# Recognizing a DUF4288 domain-containing protein with a nanobody

A surface that mixes charged and nonpolar groups poses a problem of balance: a binder must cover exposed hydrocarbon while compensating polar groups for the water they lose. The site on this DUF4288 domain-containing protein was such a surface, with glutamates and arginines lying near methionines, prolines and alanines across helices and loops.

Target sequence: MAYYLVKAKAVPDKLDELKERLDEGEIYPMRPFGTALDYSLKNARQGEDGWIVWEEEDYCRPPLAMERAAVLDNYFTDLSVERVEEGEGWQQIKALPPLWKTQ

Starting nanobody: DVQLVESGGGLVQPGGSLRLSCAASGFTLDDYLLGWFRQAPGKEREFIGAIRWGDGKTYYAVSEKGRFTISRDNSKNTLYLQMNSLRPEDTAVYYCAAFLTSRPSSPGTASQYWGQGTLVTVSS

Co-folded model of the target and the binder:
């Protein structure tokens, strides 16, 4: 298992759609990554200059390829990853405000 | 009713080639990512590659680049996996899957569909 600190910018006008998909449970059942991705996106943080950040557990090879293809590339641009230890990414971003008001 | 049906699996010698097909029926694919996965006994399911149907963008697992090629035939709603230079470690059940990439136009549309799989055995 590997973990990544993910950094990306939202596609304009798409975050409302992503919120609805999360609330309706559309991502959670997407095996193998869906449980992890659902958690990560619900707990994502708003960084500086429009960046959105979260920690993602890797369930595929290469890192996040399936998550990007299935979900992330529809909602985000400029996505980059940095390998971290489990929990380290969350610790680095814990002081940032939540992306979503009602996690 | 939505179906994904894989075919083309079988027994092949190391170094050989196979072409797998995944026929999709019962839905419009434009809002889906269609992809190939495989699972060997006792291992995690592994992503191979995919096509976003709406724009044709392809994605490949890095480890499979150069040996496996994904293609499609839009007129037949069929996804293909061309596998070359096969090795014993490629032995697995190969699955086709469809994942919803945007909000569905119809209520009750599932976020994912999986085929039943086709067995590929690479044996010397």
């Amino acid at each position: 298992m590997a973990y990544y600190l993910v950094k990306a910018k939202a596609v304009p006008d798409k975050l409302d759609e992503l919120k609805e998909r999360l609330d309706e449970g559309e991502i959670y059942p997407m095996r193998p990554f869906g449980t992890a991705l659902d958690y990560s996106l619900k707990n994502a943080r708003q960084g500086e200059d429009g960046w959105i950040v979260w920690e993602e557990e890797d369930y595929c090879r290469p890192p996040l390829a399936m998550e990007r293809a299935a979900v992330l590339d529809n909602y985000f641009t400029d996505l980059s990853v940095e390998r971290v230890e489990e929990g380290e990414g969350w610790q680095q971003i814990k002081a940032l405000p939540p992306l979503w008001k009602t996690q | 009713d939505v179906q994904l049906v894989e075919s083309g699996g079988g027994l092949v010698q190391p170094g050989g080639s196979l072409r797998l097909s995944c026929a999709a029926s019962g839905f419009t694919l434009d809002d889906y990512l269609l992809g190939w996965f495989r699972q060997a006994p006792g291992k995690e399911r592994e992503f191979i590659g995919a096509i976003r149907w709406g724009d044709g963008k392809t994605y490949y697992a890095v480890s499979e680049k150069g040996r496996f090629t994904i293609s499609r035939d839009n007129s037949k709603n069929t996804l293909y996996l061309q596998m070359n230079s096969l090795r014993p470690e490629d032995t697995a059940v190969y699955y086709c899957a469809a994942f919803l990439t945007s909000r569905p136009s119809s209520p009750g549309t599932a976020s994912q569909y999986w085929g039943q799989g086709t067995l590929v055995t690479v044996s010397s």

All structures and effects on binding described here were computed, and none was measured in a laboratory. Residues are numbered sequentially along each chain rather than by an antibody scheme. Every substitution was made in the binder, on the running best of the time.

## CDR3 and CDR2 against the target's helices and loops

The first variant combined S102→A and R103→P in CDR3. S102 had only grazed the target, whereas R103 had formed salt bridges with target E20 and E26, lain against E17 and R21, and made a backbone hydrogen bond to E17. In terms of predicted binding, the pair was a step backward. No reliable pose emerged. Proline lacks both a positive charge and a backbone NH, a plausible cost, although the alanine may have contributed.

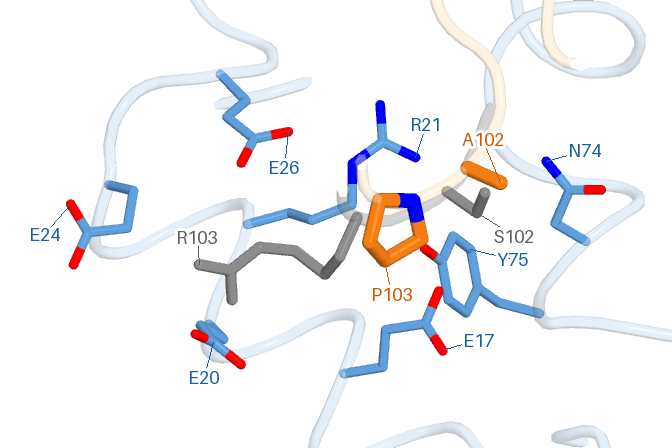
R103→P and S102→A near target E17, E20, R21 and E26, with old side chains gray, new ones orange and target residues blue. Only one of the repeated predictions is pictured each time, with dashes for its possible hydrogen bonds; the text goes by what most predictions agree on, which may be fewer bonds.

Y59→R replaced a CDR2 ring resting on target A69, while L100→V altered a CDR3 residue whose backbone bonded to target R21. When both were applied, contact with the target was expected to weaken. The binder's placement was uncertain. Arginine may have been unwelcome near target R68, or the branched valine may have strained the loop.

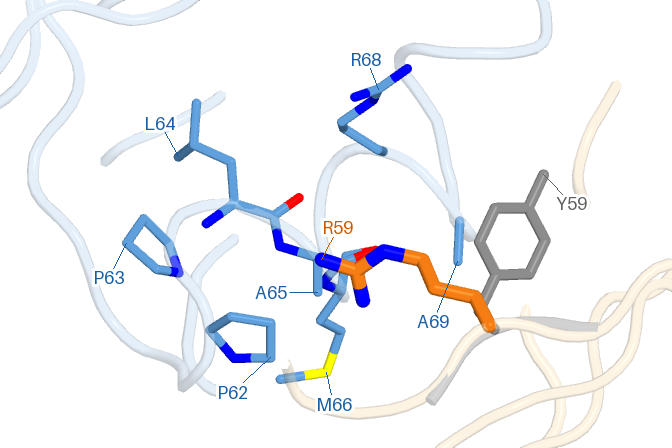
Y59→R, overlaid on the earlier pose, near target A65, R68 and A69.

Next, F99→K and R103→N were examined, replacing the CDR3 ring that covered target M30 and the arginine paired with target E20 and E26. Modelled binding was diminished. No dependable contacts could be read, but putting a charge on a nonpolar patch and removing one from an acidic patch could each have been costly.

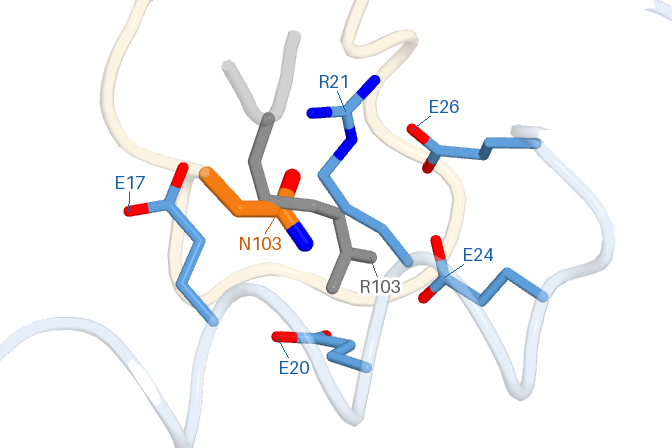
R103→N beside target E17, E20, E24 and E26.

Q112→D changed a CDR3 glutamine that had hydrogen-bonded to the backbone of target P29 and R31. For predicted binding, this was a setback relative to the running best. The complex was poorly defined. Aspartate is shorter and cannot donate hydrogen bonds, so it probably made a poor partner for backbone carbonyls.

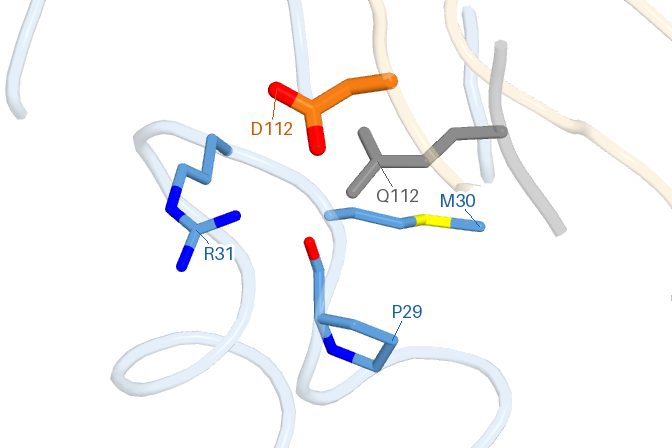
Q112→D beside target P29, M30 and R31.

S102→R lengthened the serine that had brushed target E17, R21, N74 and Y75. With this substitution, computed binding persisted essentially unchanged, and it was not retained. The arginine likewise made only glancing contact, suggesting a peripheral position. Elsewhere, binder L33 gained contact with target M66, and binder V62 with target R61, without evident benefit.

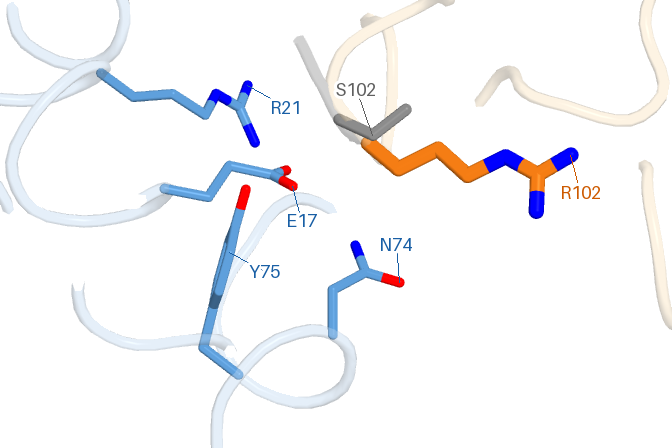
S102→R near target E17, R21, N74 and Y75.

T101→N was then examined with R103→S. The T101 backbone had bonded to target R21 and N74, close to the salt bridges of binder R103. Binding was predicted to be reduced, and no clear docking arrangement was found. The lost charge was a likely cause, though its effect could not be separated from that of the asparagine.

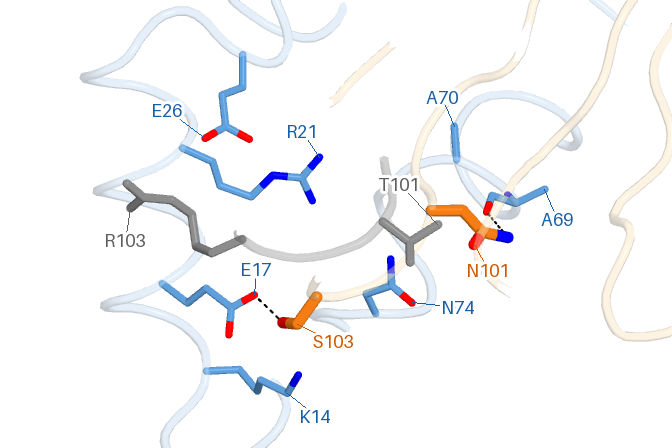
T101→N and R103→S among target E17, R21, E26, A70 and N74.

Y59→L and S111→G altered side chains that had rested on target A69 and E26, respectively. In modelled binding, the pair fell behind the running best. The geometry remained unresolved. Both substitutions reduced the surface available for packing, and glycine may also have loosened CDR3.

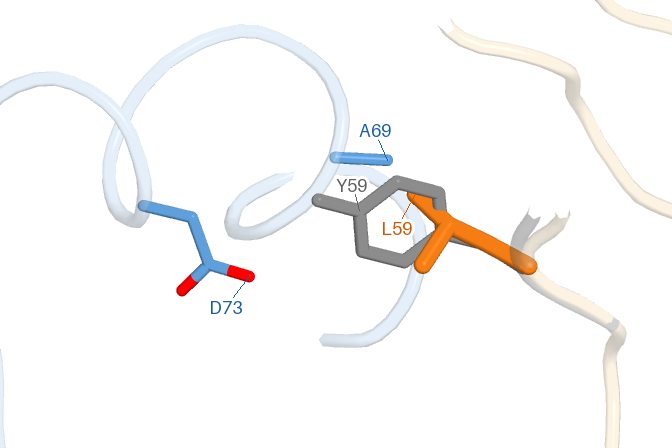
Y59→L, overlaid on the earlier pose, near target A69 and D73.

## The glutamate cluster and the adjoining loop

R103→K exchanged the arginine bridging target E20 and E26 for another cation. When it was applied, binding was expected to hold at about the same level, and the running best kept its arginine. Lysine might have preserved the attraction to the glutamates, but the pose was too uncertain to establish any salt bridge.

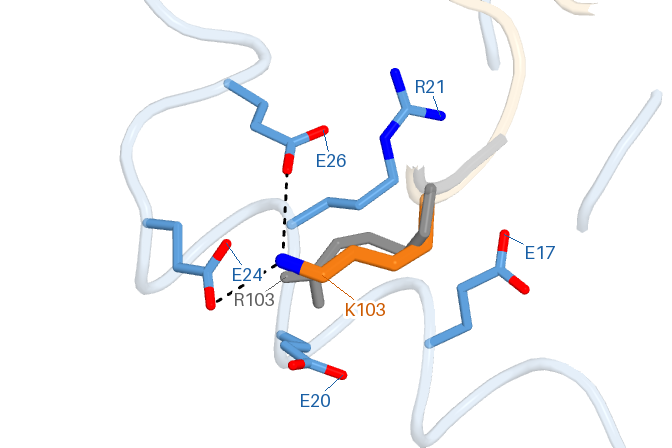
R103→K near target E17, E20, R21, E24 and E26.

R103→M was examined at the same salt-bridging position, supplying a long but neutral chain. Predicted binding was diminished by it, and no trustworthy pose resulted. Set beside the lysine variant, this suggested that length alone was insufficient and that the acidic cluster favored a positive charge.

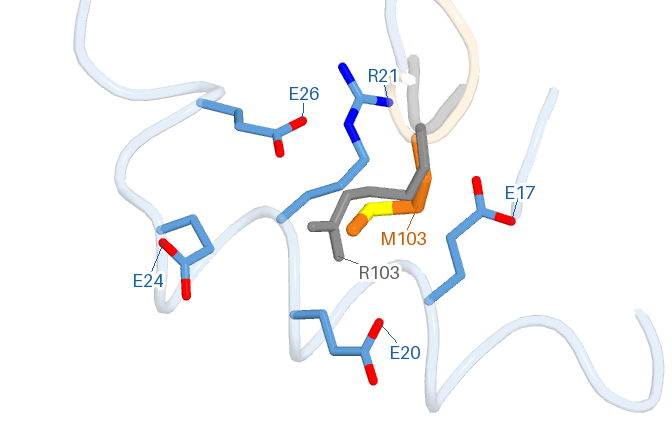
R103→M, overlaid on the earlier pose, near target E20, E24 and E26.

S102→D and S111→D replaced two serines, the former skimming target E17 and its neighbors, the latter lying against target E26. In terms of computed binding, the pair was a loss. Its contacts could not be assigned, but repulsion between the added carboxylates and the target's glutamates was a reasonable inference.

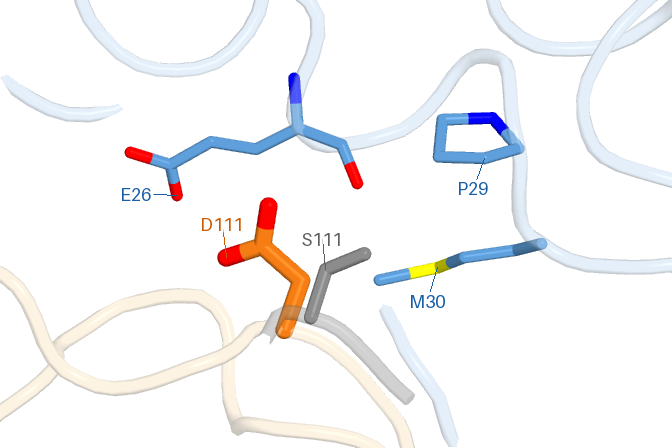
S111→D, overlaid on the earlier pose, near target E26, P29 and M30.

S102→R returned alongside Q112→V, replacing the lightly engaged serine and the glutamine bonded to the backbone of target P29 and R31. With both applied, contact was predicted to strengthen, and this variant replaced the starting design as the running best. V112 sat against target P29, while R102 stayed at the margin. Because S102→R alone had been neutral, the gain probably involved the valine, whose compact hydrocarbon suits a proline ring. Cooperation between the two remained possible.

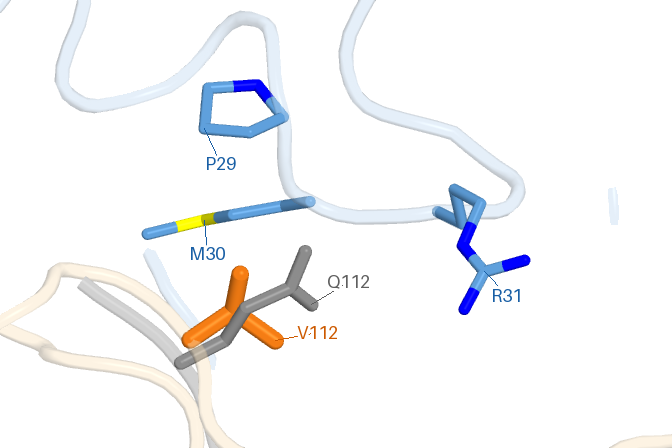
Q112→V beside target P29, M30 and R31.

## CDR1 and CDR2 at the helix around target A69

R52→E, a charge reversal in CDR2, was examined next. R52 had bonded to target N74 in the starting design and to the backbone of target A69 in the running best. Modelled binding was greatly diminished, with no well-defined complex. Glutamate could not donate that hydrogen bond and may have been repelled by target D73.

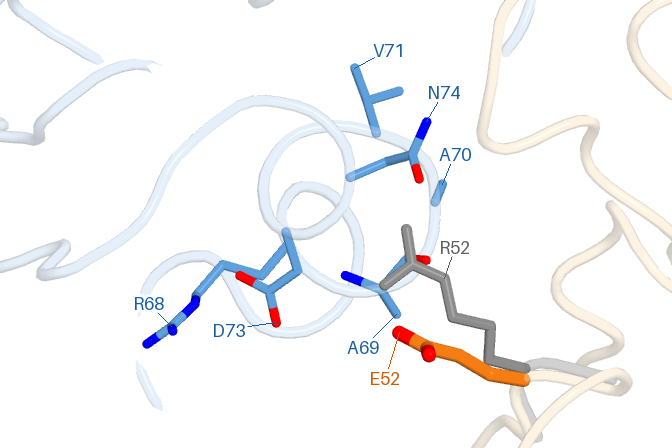
R52→E, overlaid on the earlier pose, near target A69, D73 and N74.

L33→S shortened a CDR1 leucine that had pressed against target A69 and A70. In terms of predicted binding, it was a large improvement and was carried forward into the running best. S33 hydrogen-bonded to the backbone of target A69. Binder F47 also gained contact with target C60, and binder R52 bonded to the backbone of target D73, although binder K57 approached the similarly charged target R68. The small hydroxyl side chain probably let the helix settle more closely against the nanobody.

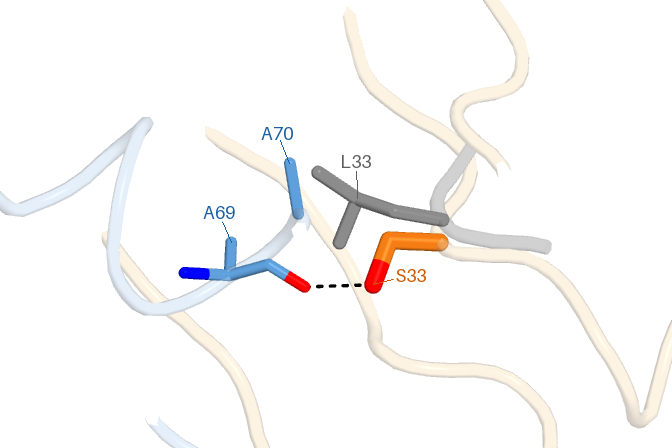
L33→S beside target A69 and A70.

## CDR3 between target R21 and N74

T101→Y and R102→L were introduced together. T101 had lain against target A70, with its backbone bonded to target R21 and N74, while R102 had scarcely engaged the surface. When the pair was applied, contact was expected to weaken sharply. The binder could not be placed with confidence. Tyrosine may have been too bulky, though a contribution from the leucine could not be excluded.

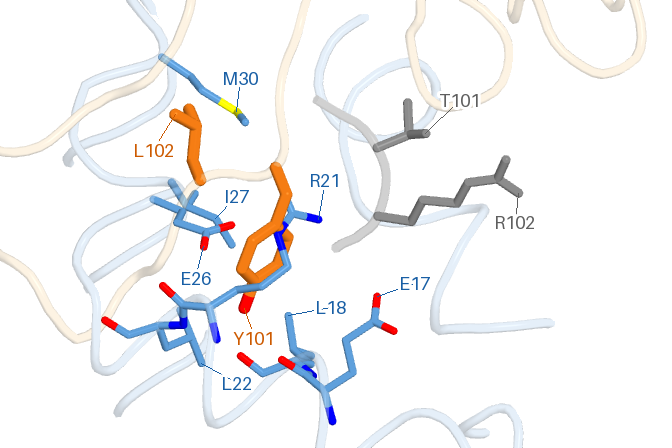
T101→Y and R102→L, overlaid on the earlier pose, near target E17, R21, E26 and M30.

T101→L was examined alone, replacing the same threonine at target R21, A70 and N74. Predicted binding was much reduced by it. Leucine kept the backbone bonds and the contact with A70, so local contacts did not explain the loss. However, binder F47 parted from target C60, R52 lost its bond to target D73, and K57 drew away from target R68. These changes reversed those that had accompanied L33→S, suggesting that extra bulk disturbed the closer fit.

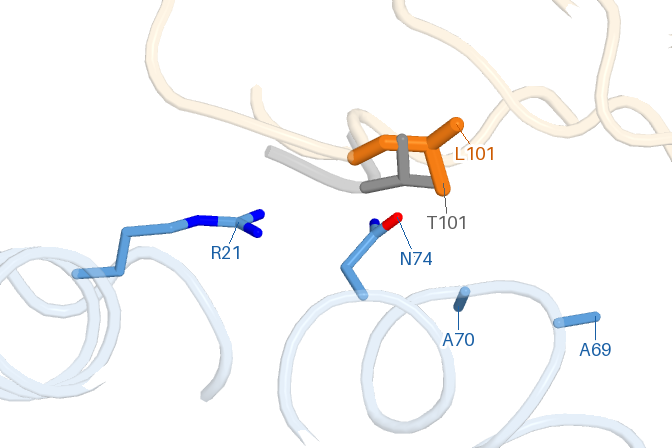
T101→L among target R21, A69, A70 and N74.

T101→F and R102→Y put aromatic rings in place of that threonine on target A70 and its lightly engaged neighbor. In computed binding, the pair was a long step backward. F101 lay against target A69 and A70 and kept the backbone bond to R21 but not to N74, while Y102 merely brushed target R21. Binder R52 lost its bond to target D73, and binder V62 lost its backbone bond and packing with target R61. Crowding at position 101 again offered an explanation, although the two substitutions were not separated.

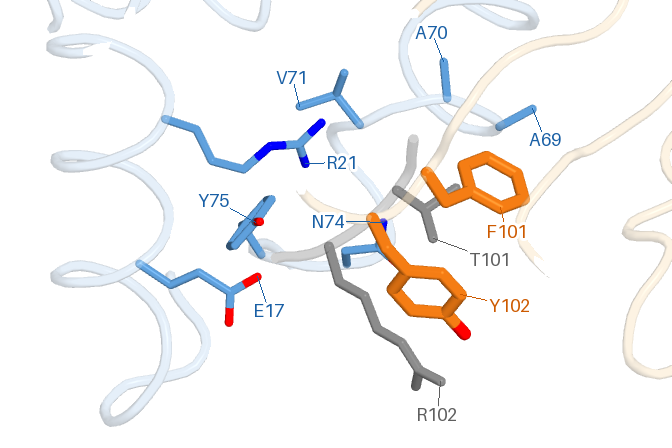
T101→F and R102→Y near target R21, A69, A70 and N74.

## What the site favored

The best design overall carried L33→S, S102→R and Q112→V. It was predicted to bind far better than the starting nanobody, and its interface was modelled with confidence.

Final sequence: DVQLVESGGGLVQPGGSLRLSCAASGFTLDDYSLGWFRQAPGKEREFIGAIRWGDGKTYYAVSEKGRFTISRDNSKNTLYLQMNSLRPEDTAVYYCAAFLTRRPSSPGTASVYWGQGTLVTVSS

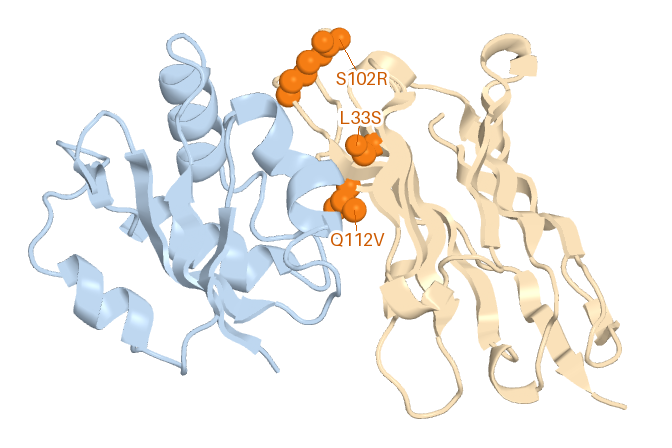
The whole complex, with the target pale blue, the binder pale orange and the side chains from L33→S, S102→R and Q112→V as orange spheres.

The predictions favored a long cation at binder position 103, where arginine paired with target E20, E24 and E26 and lysine fared comparably. They favored a small hydrogen-bonding side chain at 33 and a compact nonpolar one at 112, against target P29 and M30. Threonine was preferred at 101, where the loop backbone bonded to target R21 and N74, while position 102 tolerated arginine with little contact. Around these, binder R52, K57 and Y59 engaged target D73, framework F37 and F47 covered target M66, and binder F99 met target M30, F33 and A70.

The predictions argued against neutral residues at 103, bulky ones at 101, and acidic ones at 52, at 112, or at 102 and 111 together. Overall, they favored a binder that met the target's carboxylates with positive charge and left room for the helix around target A69 to approach closely.